# Antibody variants against a Streptomyces WXG100 protein

The target is a WXG100 family type VII secretion target from Streptomyces.

Target sequence: MGMNGADLARLRELASKFDGDANQLQGLITSLQTACNDSGGYWTGGKAQQFRAEWESLKPTFDRFVETLRDAGRAARTNADNIDHATN

Starting antibody Fv, numbered sequentially along each chain: VH: EVQLLESGGGLVQPGGSLRLSCAASGFFFSLYDMGWVRQAPGKGLEWVSSITLVSGRTYYADSVKGRFTISRDNSKNTLYLQMNSLRAEDTAVYYCAKLDYKSGSDAMAYWGQGTLVTVSS VL: DIQMTQSPSSLSASVGDRVTITCRASQYISSYLNWYQQKPGKAPKLLIYSASSLHSGVPSRFSGSGSGTDFTLTISSLQPEDFATYYCQQTRNYPWTFGQGTKVEIK

Predicted starting complex, target first:
């Protein structure tokens, strides 16, 4: 039943890592979406439209990864909190 | 600049239905969880419902479960609340909120102005 | 469901006073506690998230503390613009719940 204090600290670090990397991925998606939107000002035509459409079709998958990483981080933190509460 | 603009409030009879909309701008809507909070006149805040960014997992307060449906259209940057079987106790200002996820915690960081729903005979 | 109880329900204070508002959860919520400020006729604003973290743009006279079931919002030196109603909110478990509110009035 018992996790020692070092083990709890590592579990909380794992949760923080997932939260932090989820936020970094969100920032990356934001940056790419901004760049794609801006490209309309200098790149037009059928190939440009196809490129932007392909990004729009891919974006939901990346958005889901943000959600998945946050869910994983939350699960790890909930386990750490529950263990901490039960033993302290 | 994050902006949330609720609409669709009004006067409705008990048992009636109403659909609220929240138009979002100033951020990439599909990257954020969203929610509804209501406030009855002269009363405190009550969380009503939340929806996740992509999967659309939904959560409801017990007082509205089975009667209200939250939804989102990411292509229109719009959040919805379908309210059915309305009761007098549903009378409130309804706020749309953008959720920020910080340090593993959800927080309602930005709110709209609210739209008034009145359920009365 | 987790019930959130705020104390006091209302208080009167003078500009410059130290104001303390407490919030008690009916169950363990770790640090999943937010504080909001609401002025009459306006939407709420986030002040504190995760029990003690100051939201961007919020003056440093606001601080939050606590973990588990007992939480405190402190205004170190009350200003005229701080007269408002304050709400705590837990986000540990669905349904998310708010406290009943604390109205801070000018004495």
């Amino acid at each position: 039943m018992g996790m020692n204090g070092a083990d709890l600290a590592r579990l909380r670090e794992l949760a923080s890592k997932f939260d932090g990397d989820a936020n970094q991925l969100q920032g990356l998606i934001t940056s790419l979406q901004t760049a794609c939107n801006d490209s309309g000002g200098y790149w037009t035509g059928g190939k440009a439209q196809q490129f932007r459409a392909e990004w729009e079709s891919l974006k939901p998958t990346f958005d889901r990864f943000v959600e998945t990483l946050r869910d994983a981080g939350r699960a790890a933190r909930t386990n750490a909190d529950n263990i901490d509460h039960a033993t302290n | 600049e994050v902006q949330l603009l609720e609409s669709g409030g009004g006067l409705v009879q008990p048992g009636g239905s109403l659909r609220l909309s929240c138009a979002a701008s100033g951020f990439f809507f599909s990257l954020y969880d969203m929610g509804w909070v209501r406030q009855a006149p002269g009363k405190g805040l009550e969380w009503v419902s939340s929806i996740t960014l992509v999967s659309g997992r939904t959560y409801y307060a017990d007082s509205v479960k089975g009667r209200f449906t939250i939804s989102r259209d990411n292509s229109k940057n719009t959040l919805y609340l379908q309210m059915n079987s309305l009761r007098a106790e549903d009378t409130a200002v309804y706020y749309c909120a953008k959720l920020d996820y910080k340090s593993g915690s959800d927080a309602m960081a930005y709110w709209g102005q609210g739209t008034l729903v009145t359920v009365s005979s | 469901d987790i019930q959130m109880t705020q104390s006091p329900s209302s208080l009167s204070a003078s500009v410059g006073d130290r104001v303390t508002i407490t919030c008690r959860a009916s169950q363990y919520i770790s640090s999943y506690l937010n504080w909001y400020q609401q002025k009459p006729g306006k939407a709420p604003k986030l002040l504190i998230y995760s029990a003690s973290s100051l939201h961007s743009g919020v003056p440093s006279r606001f601080s939050g503390s606590g973990s588990g079931t007992d939480f405190t919002l402190t205004i170190s030196s009350l200003q005229p613009e701080d007269f408002a109603t304050y709400y705590c909110q837990q986000t540990r478990n669905y349904p998310w719940t708010f406290g009943q509110g604390t109205k801070v009035e000018i004495k």

All structures and binding outcomes here are computed predictions, not measurements.

## 1. Light Ser30Lys

How does light Ser30Lys, in CDR-L1, compare with the starting design, the first incumbent?

Result: It scores far below. Serine hydrogen-bonds to target Asp81 and rests against it, while the variant has no reliable pose. Lysine could complement that acid, but may be too long or be repelled by nearby target arginines.

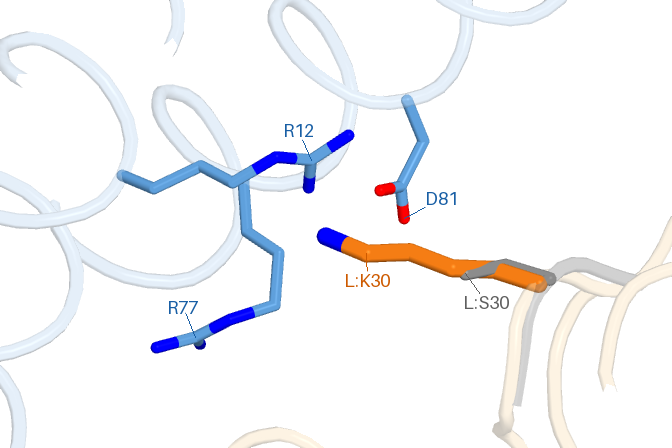
Light Ser30Lys is overlaid on the earlier pose, with the old side chain gray, the new one orange, and target Arg12, Arg77 and Asp81 blue. Dashes in these pictures mark polar contacts in a single prediction; a bond that most other predictions lack is treated as absent in the text.

## 2. Heavy Tyr101Leu and Gly104Ala

What follows from heavy Tyr101Leu and Gly104Ala in CDR-H3?

Result: The calculation strongly disfavors the pair. Tyr101 lies against target Asp19, Arg70 and Arg74, hydrogen-bonding to Asp19 and the Arg70 backbone. The Gly104 backbone also bonds to Asp19. No pose is convincing afterward, perhaps because leucine lacks the ring and hydroxyl or alanine restricts the loop.

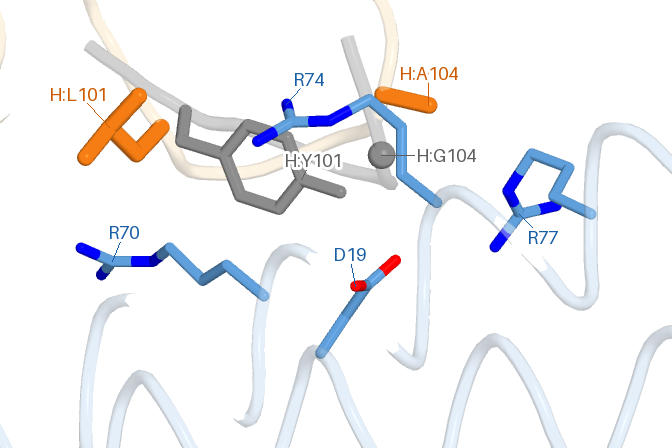
Heavy Tyr101Leu and Gly104Ala are shown with target Asp19, Arg70, Arg74 and Arg77.

## 3. Heavy Tyr101Lys and Ser103Glu

How does CDR-H3 fare with heavy Tyr101Lys and Ser103Glu?

Result: The variant badly underperforms in silico. Its pose is uncertain, but lysine would bring positive charge to the arginines that Tyr101 contacts. Glutamate might also repel target Asp19, which Ser103 only grazes.

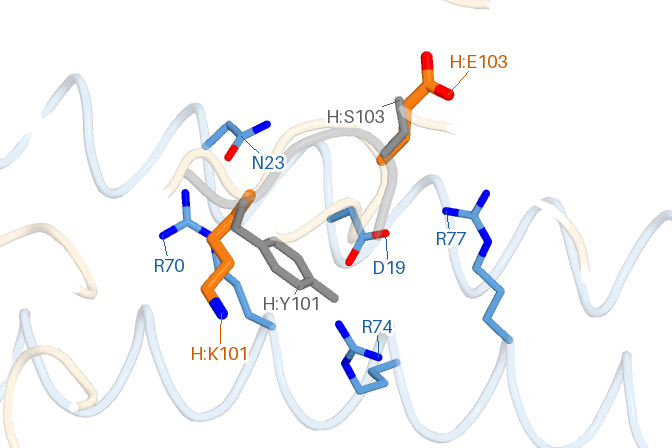
Heavy Tyr101Lys and Ser103Glu appear with target Asp19, Asn23, Arg70, Arg74 and Arg77.

## 4. Heavy Leu31Thr and light Tyr32Gln

What happens with heavy Leu31Thr in CDR-H1 and light Tyr32Gln in CDR-L1?

Result: The pair is inferior by the score. Leu31 nestles against target Gln26, Ile29 and Asp63, while light Tyr32 leans on target Arg77 and hydrogen-bonds to Asp81. Both replacements offer less nonpolar surface, which may be why no dependable pose emerges.

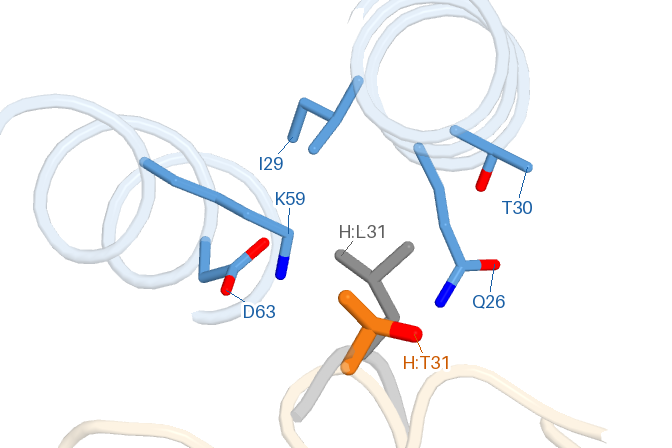
Heavy Leu31Thr is shown with target Gln26, Ile29, Thr30, Lys59 and Asp63.

## 5. Heavy Tyr101Lys and light Tyr32Phe

Where do heavy Tyr101Lys and light Tyr32Phe place the design?

Result: It scores far below the incumbent. Phenylalanine keeps the ring but lacks the hydroxyl for target Asp81, and lysine again replaces the ring beside target Arg70 and Arg74. The pose is unresolved, and either change could contribute.

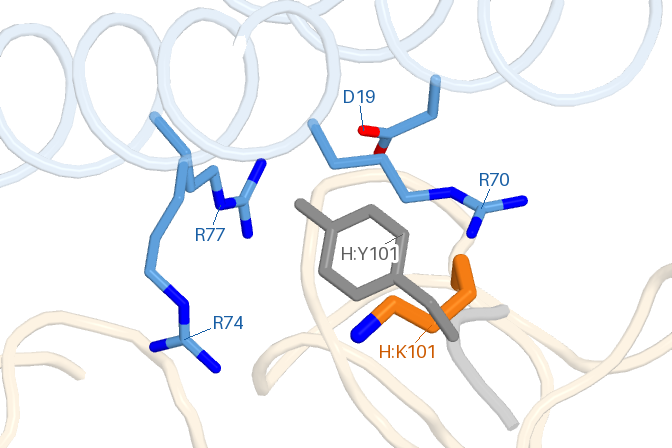
Heavy Tyr101Lys appears with target Asp19, Arg70, Arg74 and Arg77.

## 6. Heavy Asp106Asn and light Tyr32Lys

What is the effect of heavy Asp106Asn in CDR-H3 with light Tyr32Lys?

Result: The variant is heavily disfavored by the calculation. Neutral asparagine cannot keep the salt bridge from Asp106 to target Arg74, and lysine would sit near target Arg77. Both shifts plausibly suit this basic patch poorly, though no trustworthy pose confirms it.

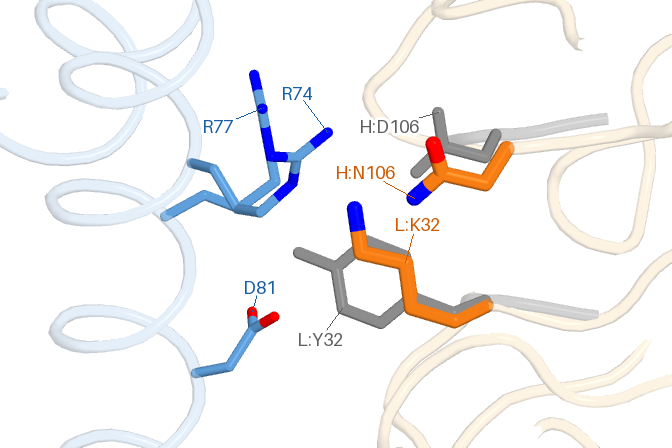
Light Tyr32Lys and heavy Asp106Asn are overlaid on the earlier pose with target Arg74, Arg77 and Asp81.

## 7. Heavy Ser55Tyr

How does heavy Ser55Tyr, in CDR-H2, compare?

Result: It far outperforms the incumbent in silico and replaces it. Serine hydrogen-bonds to target Glu67 through both side chain and backbone. Tyrosine keeps the backbone bond, lies along target Arg64 and Glu67, and reaches Thr68 with a new hydrogen bond.

Elsewhere, light Tyr32 gains a bond to target Arg77, while heavy Asp106, light Tyr28 and light Arg92 lose their contacts with target Arg74, His85 and Asn82, respectively. The wider coverage of the helix appears to outweigh those losses.

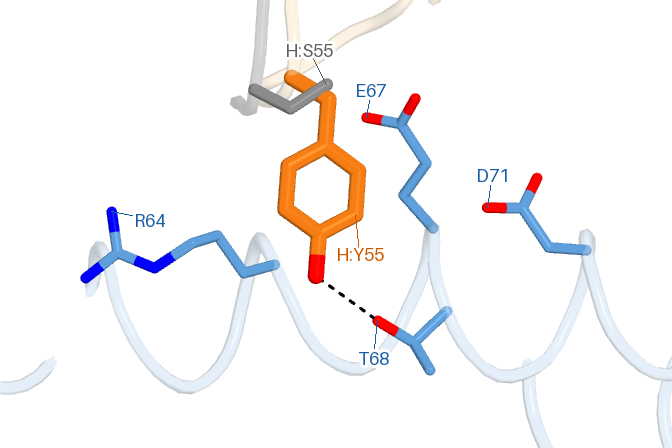
Heavy Ser55Tyr is shown with target Arg64, Glu67, Thr68 and Asp71.

## 8. Heavy Leu31Phe and Leu53Pro

What comes of heavy Leu31Phe in CDR-H1 with Leu53Pro in CDR-H2?

Result: The pair is superior by the score and becomes the incumbent. Phe31 loses leucine's backbone bond to target Gln26 but extends its packing to Val66. Pro53 gives up Val66 and stays against Glu67. Heavy Tyr32 now hydrogen-bonds to Gln26, and heavy Tyr101 takes over the bond to target Arg77 from light Tyr32.

The larger ring may fill the space between target Ile29 and Val66 while proline stiffens its loop, but neither change can be credited alone.

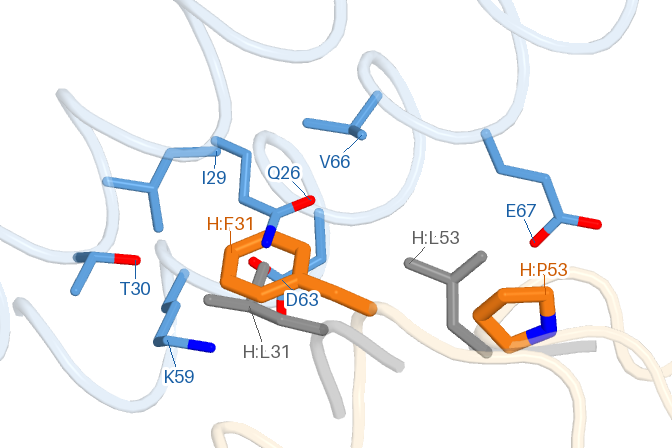
Heavy Leu31Phe and Leu53Pro appear with target Gln26, Ile29, Thr30, Lys59, Asp63, Val66 and Glu67.

## 9. Light Tyr28Met

What does light Tyr28Met do in CDR-L1?

Result: It scores below the incumbent. Both side chains rest on target His85, and light Tyr32 even regains contact with target Arg77, so the contacts do not explain the drop. A flat ring may simply suit histidine better.

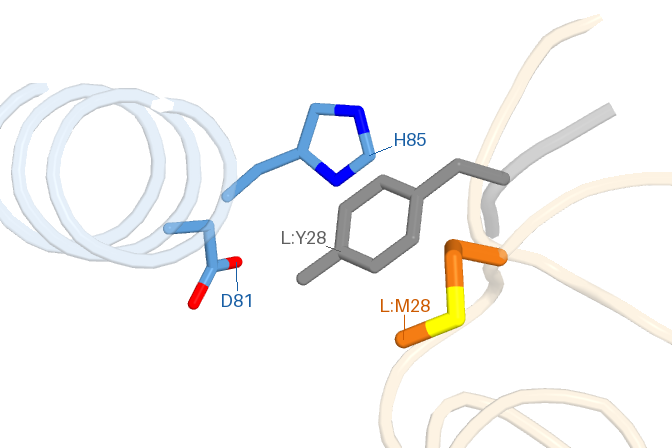
Light Tyr28Met is shown with target Asp81 and His85.

## 10. Heavy Phe31Leu and Val54Phe

How do heavy Phe31Leu and, in CDR-H2, Val54Phe fare together?

Result: They are far inferior by the score. Leu31 recovers its backbone bond to target Gln26 but loses Val66, and heavy Tyr32 loses its own bond to Gln26. Phe54 retains target Arg64 and the backbone bond to Glu67, but trades Asp63 for Pro60. Less filling at 31, excess bulk at 54, or both may be responsible.

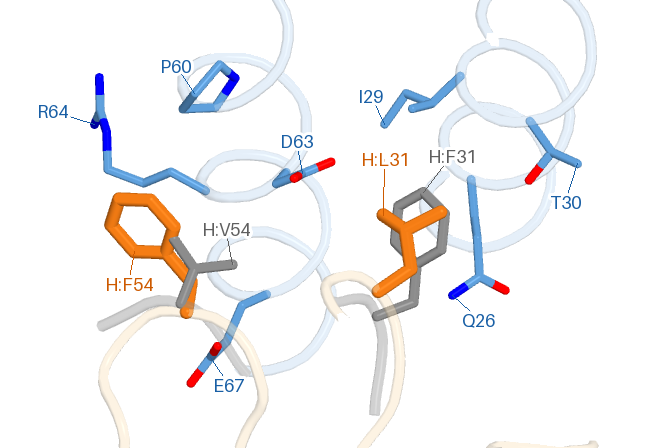
Heavy Phe31Leu and Val54Phe appear with target Gln26, Ile29, Thr30, Pro60, Asp63, Arg64 and Glu67.

## 11. Light His55Tyr

What is the outcome of light His55Tyr in CDR-L2?

Result: It scores about level with the incumbent, which stays. Neither residue makes lasting contact with the target, which probably explains the indifference.

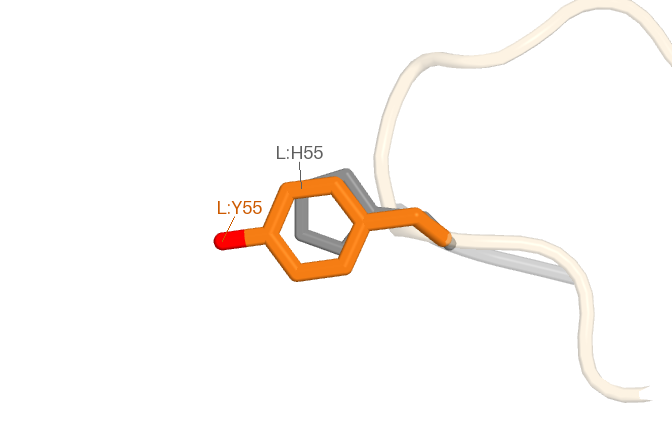
Light His55Tyr is shown, with no target residue near enough to draw.

## 12. Heavy Val54Tyr and Tyr101Glu

How does the design respond to heavy Val54Tyr and Tyr101Glu?

Result: It underperforms by a wide margin in silico. With no credible pose, the cause is uncertain. Tyrosine may crowd the spot where valine meets target Asp63 and Arg64. Glutamate could pair with the arginines around position 101, but it lacks the ring and may repel target Asp19.

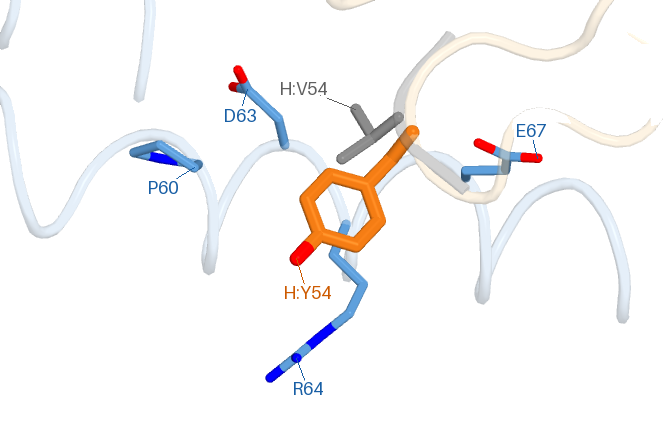
Heavy Val54Tyr appears with target Pro60, Asp63, Arg64 and Glu67.

## 13. Heavy Phe28Tyr and Thr52Asp

What follows from heavy Phe28Tyr in CDR-H1 and Thr52Asp in CDR-H2?

Result: The calculation sharply disfavors them. Phe28 lies on target Thr30 and Gln33, and Thr52 hydrogen-bonds to target Glu67. The variant cannot be placed reliably. Aspartate facing glutamate is a likely liability, although the added hydroxyl at 28 may matter too.

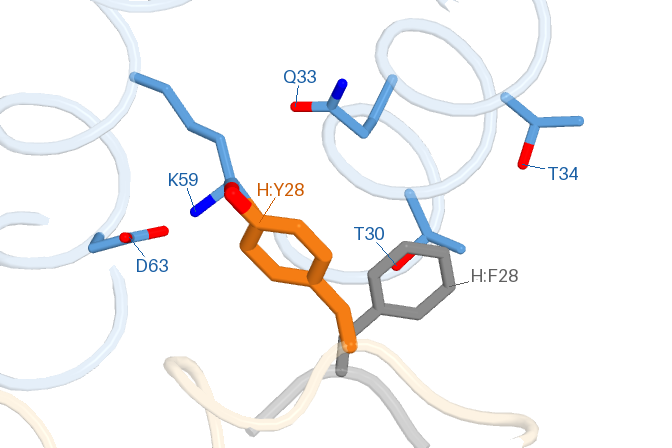
Heavy Phe28Tyr is shown with target Thr30, Gln33, Thr34, Lys59 and Asp63.

## 14. Heavy Tyr55Lys

Where does heavy Tyr55Lys stand?

Result: It roughly ties in silico, and Tyr55 is retained. Lysine preserves the packing on target Arg64 and Glu67 and the bonds to Glu67 and Thr68, adding a salt bridge to Asp71. Reach therefore seems more important here than an aromatic ring, and the extra charge pair brings no evident net gain.

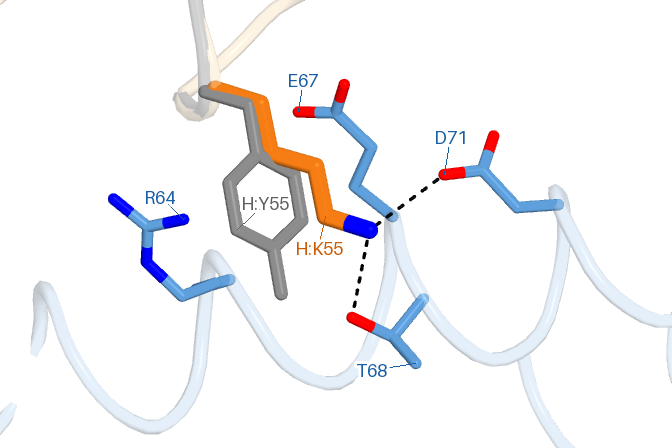
Heavy Tyr55Lys appears with target Arg64, Glu67, Thr68 and Asp71.

## 15. Heavy Pro53Gly

What happens with heavy Pro53Gly?

Result: The variant scores far below the incumbent. Proline presses against target Glu67, whereas glycine hardly reaches it, and heavy Asp33 now lies close to that like-charged residue. A side chain at 53, whether proline or the earlier leucine, may both cover Glu67 and keep the acids apart.

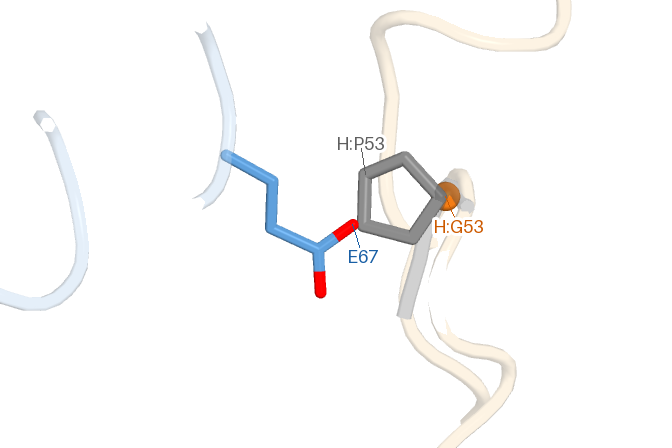
Heavy Pro53Gly is shown with target Glu67.

## 16. Heavy Tyr32Trp and light Tyr32Ala

How do heavy Tyr32Trp and light Tyr32Ala compare with the incumbent?

Result: They underperform in silico. Tryptophan exchanges a hydrogen bond to target Gln26 for packing on Gln26 and Arg70, while alanine abandons target Asp81. New bonds from the heavy Phe31 backbone to Arg70 and from light Ser30 to Asp81 apparently do not make up for the two tyrosines.

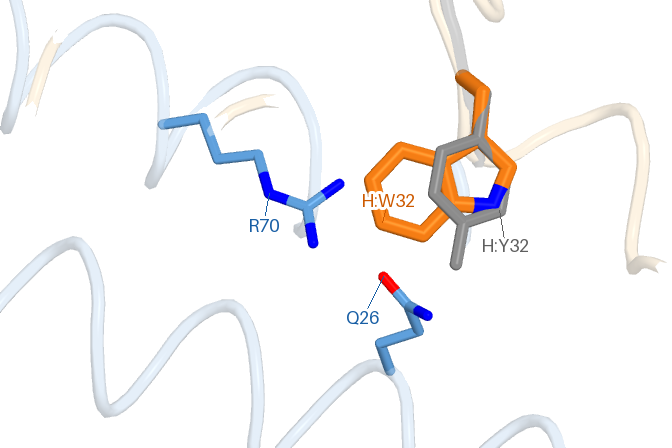
Heavy Tyr32Trp appears with target Gln26 and Arg70.

## 17. Heavy Tyr55Lys and Gly104Arg

What is the effect of heavy Tyr55Lys together with Gly104Arg?

Result: The variant is markedly inferior by the score. Lys55 again bridges to target Asp71 and is neutral on its own, which implicates Arg104. Where glycine only skims the target, arginine presses against the like-charged target Arg77. Heavy Tyr101 loses packing on Asp19 and Arg74, and heavy Phe31 on Val66, suggesting that the disturbance spreads.

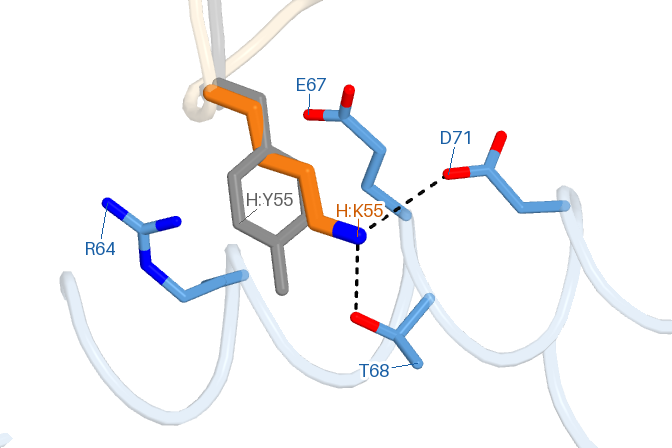
Heavy Tyr55Lys is shown with target Arg64, Glu67, Thr68 and Asp71.

## 18. Heavy Val54Ala and Leu99Ile

What comes of heavy Val54Ala with Leu99Ile in CDR-H3?

Result: The calculation favors the pair, which becomes the incumbent. Alanine keeps valine's contacts with target Asp63 and Arg64 and its backbone bond to Glu67. Neither residue at 99 steadily touches the target, and light Tyr32 loses packing on target Asp81. The contacts leave the gain unexplained, though an easier fit at 54 or altered loop support at 99 is possible.

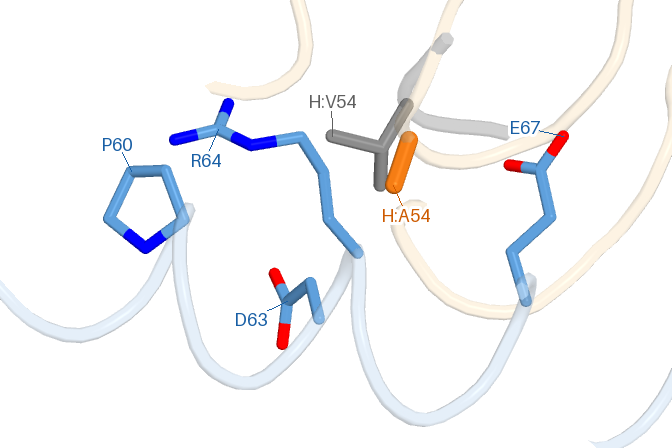
Heavy Val54Ala appears with target Pro60, Asp63, Arg64 and Glu67.

## The final design

Variant 18 is the best overall, scoring far above the start with a confidently predicted interface. It carries heavy Leu31Phe, Leu53Pro, Val54Ala, Ser55Tyr and Leu99Ile, with the light chain unchanged.

Final sequence: VH: EVQLLESGGGLVQPGGSLRLSCAASGFFFSFYDMGWVRQAPGKGLEWVSSITPAYGRTYYADSVKGRFTISRDNSKNTLYLQMNSLRAEDTAVYYCAKIDYKSGSDAMAYWGQGTLVTVSS VL: DIQMTQSPSSLSASVGDRVTITCRASQYISSYLNWYQQKPGKAPKLLIYSASSLHSGVPSRFSGSGSGTDFTLTISSLQPEDFATYYCQQTRNYPWTFGQGTKVEIK

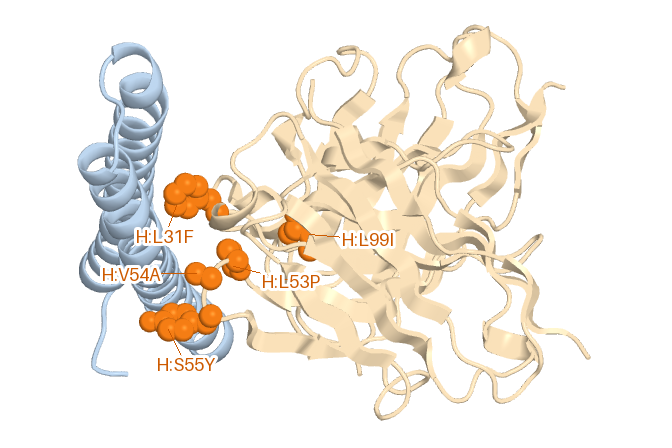
The whole final complex is shown with the target pale blue, the binder pale orange, and side chains that differ from the start as orange spheres.

## What the target wants

The predictions favor close coverage of the helix around target Glu67. The clearest gain comes from a long side chain at heavy 55, tyrosine or lysine, that reaches Thr68. Around it, the best design has a hydrogen-bonding threonine at heavy 52, proline at 53, a small residue at 54, and Arg57 pairing with target Glu67 and Asp71. Heavy Phe31 spans target Ile29 and Val66, while heavy Ser30 bonds to Lys59 and Asp63.

On the arginine-rich stretch, the predictions favor heavy Tyr101 among target Asp19, Arg70, Arg74 and Arg77, with heavy Asp106 countering Arg74. Light Tyr32 bonds to target Asp81, light Arg92 to Asn82, and light Tyr28 covers His85.

They disfavor positive charge at light 30 or heavy 104, glycine at heavy 53 and methionine at light 28. On the weaker evidence of paired changes, they also argue against bulky rings at heavy 54, an acid at heavy 52, and replacing heavy Tyr101 or light Tyr32.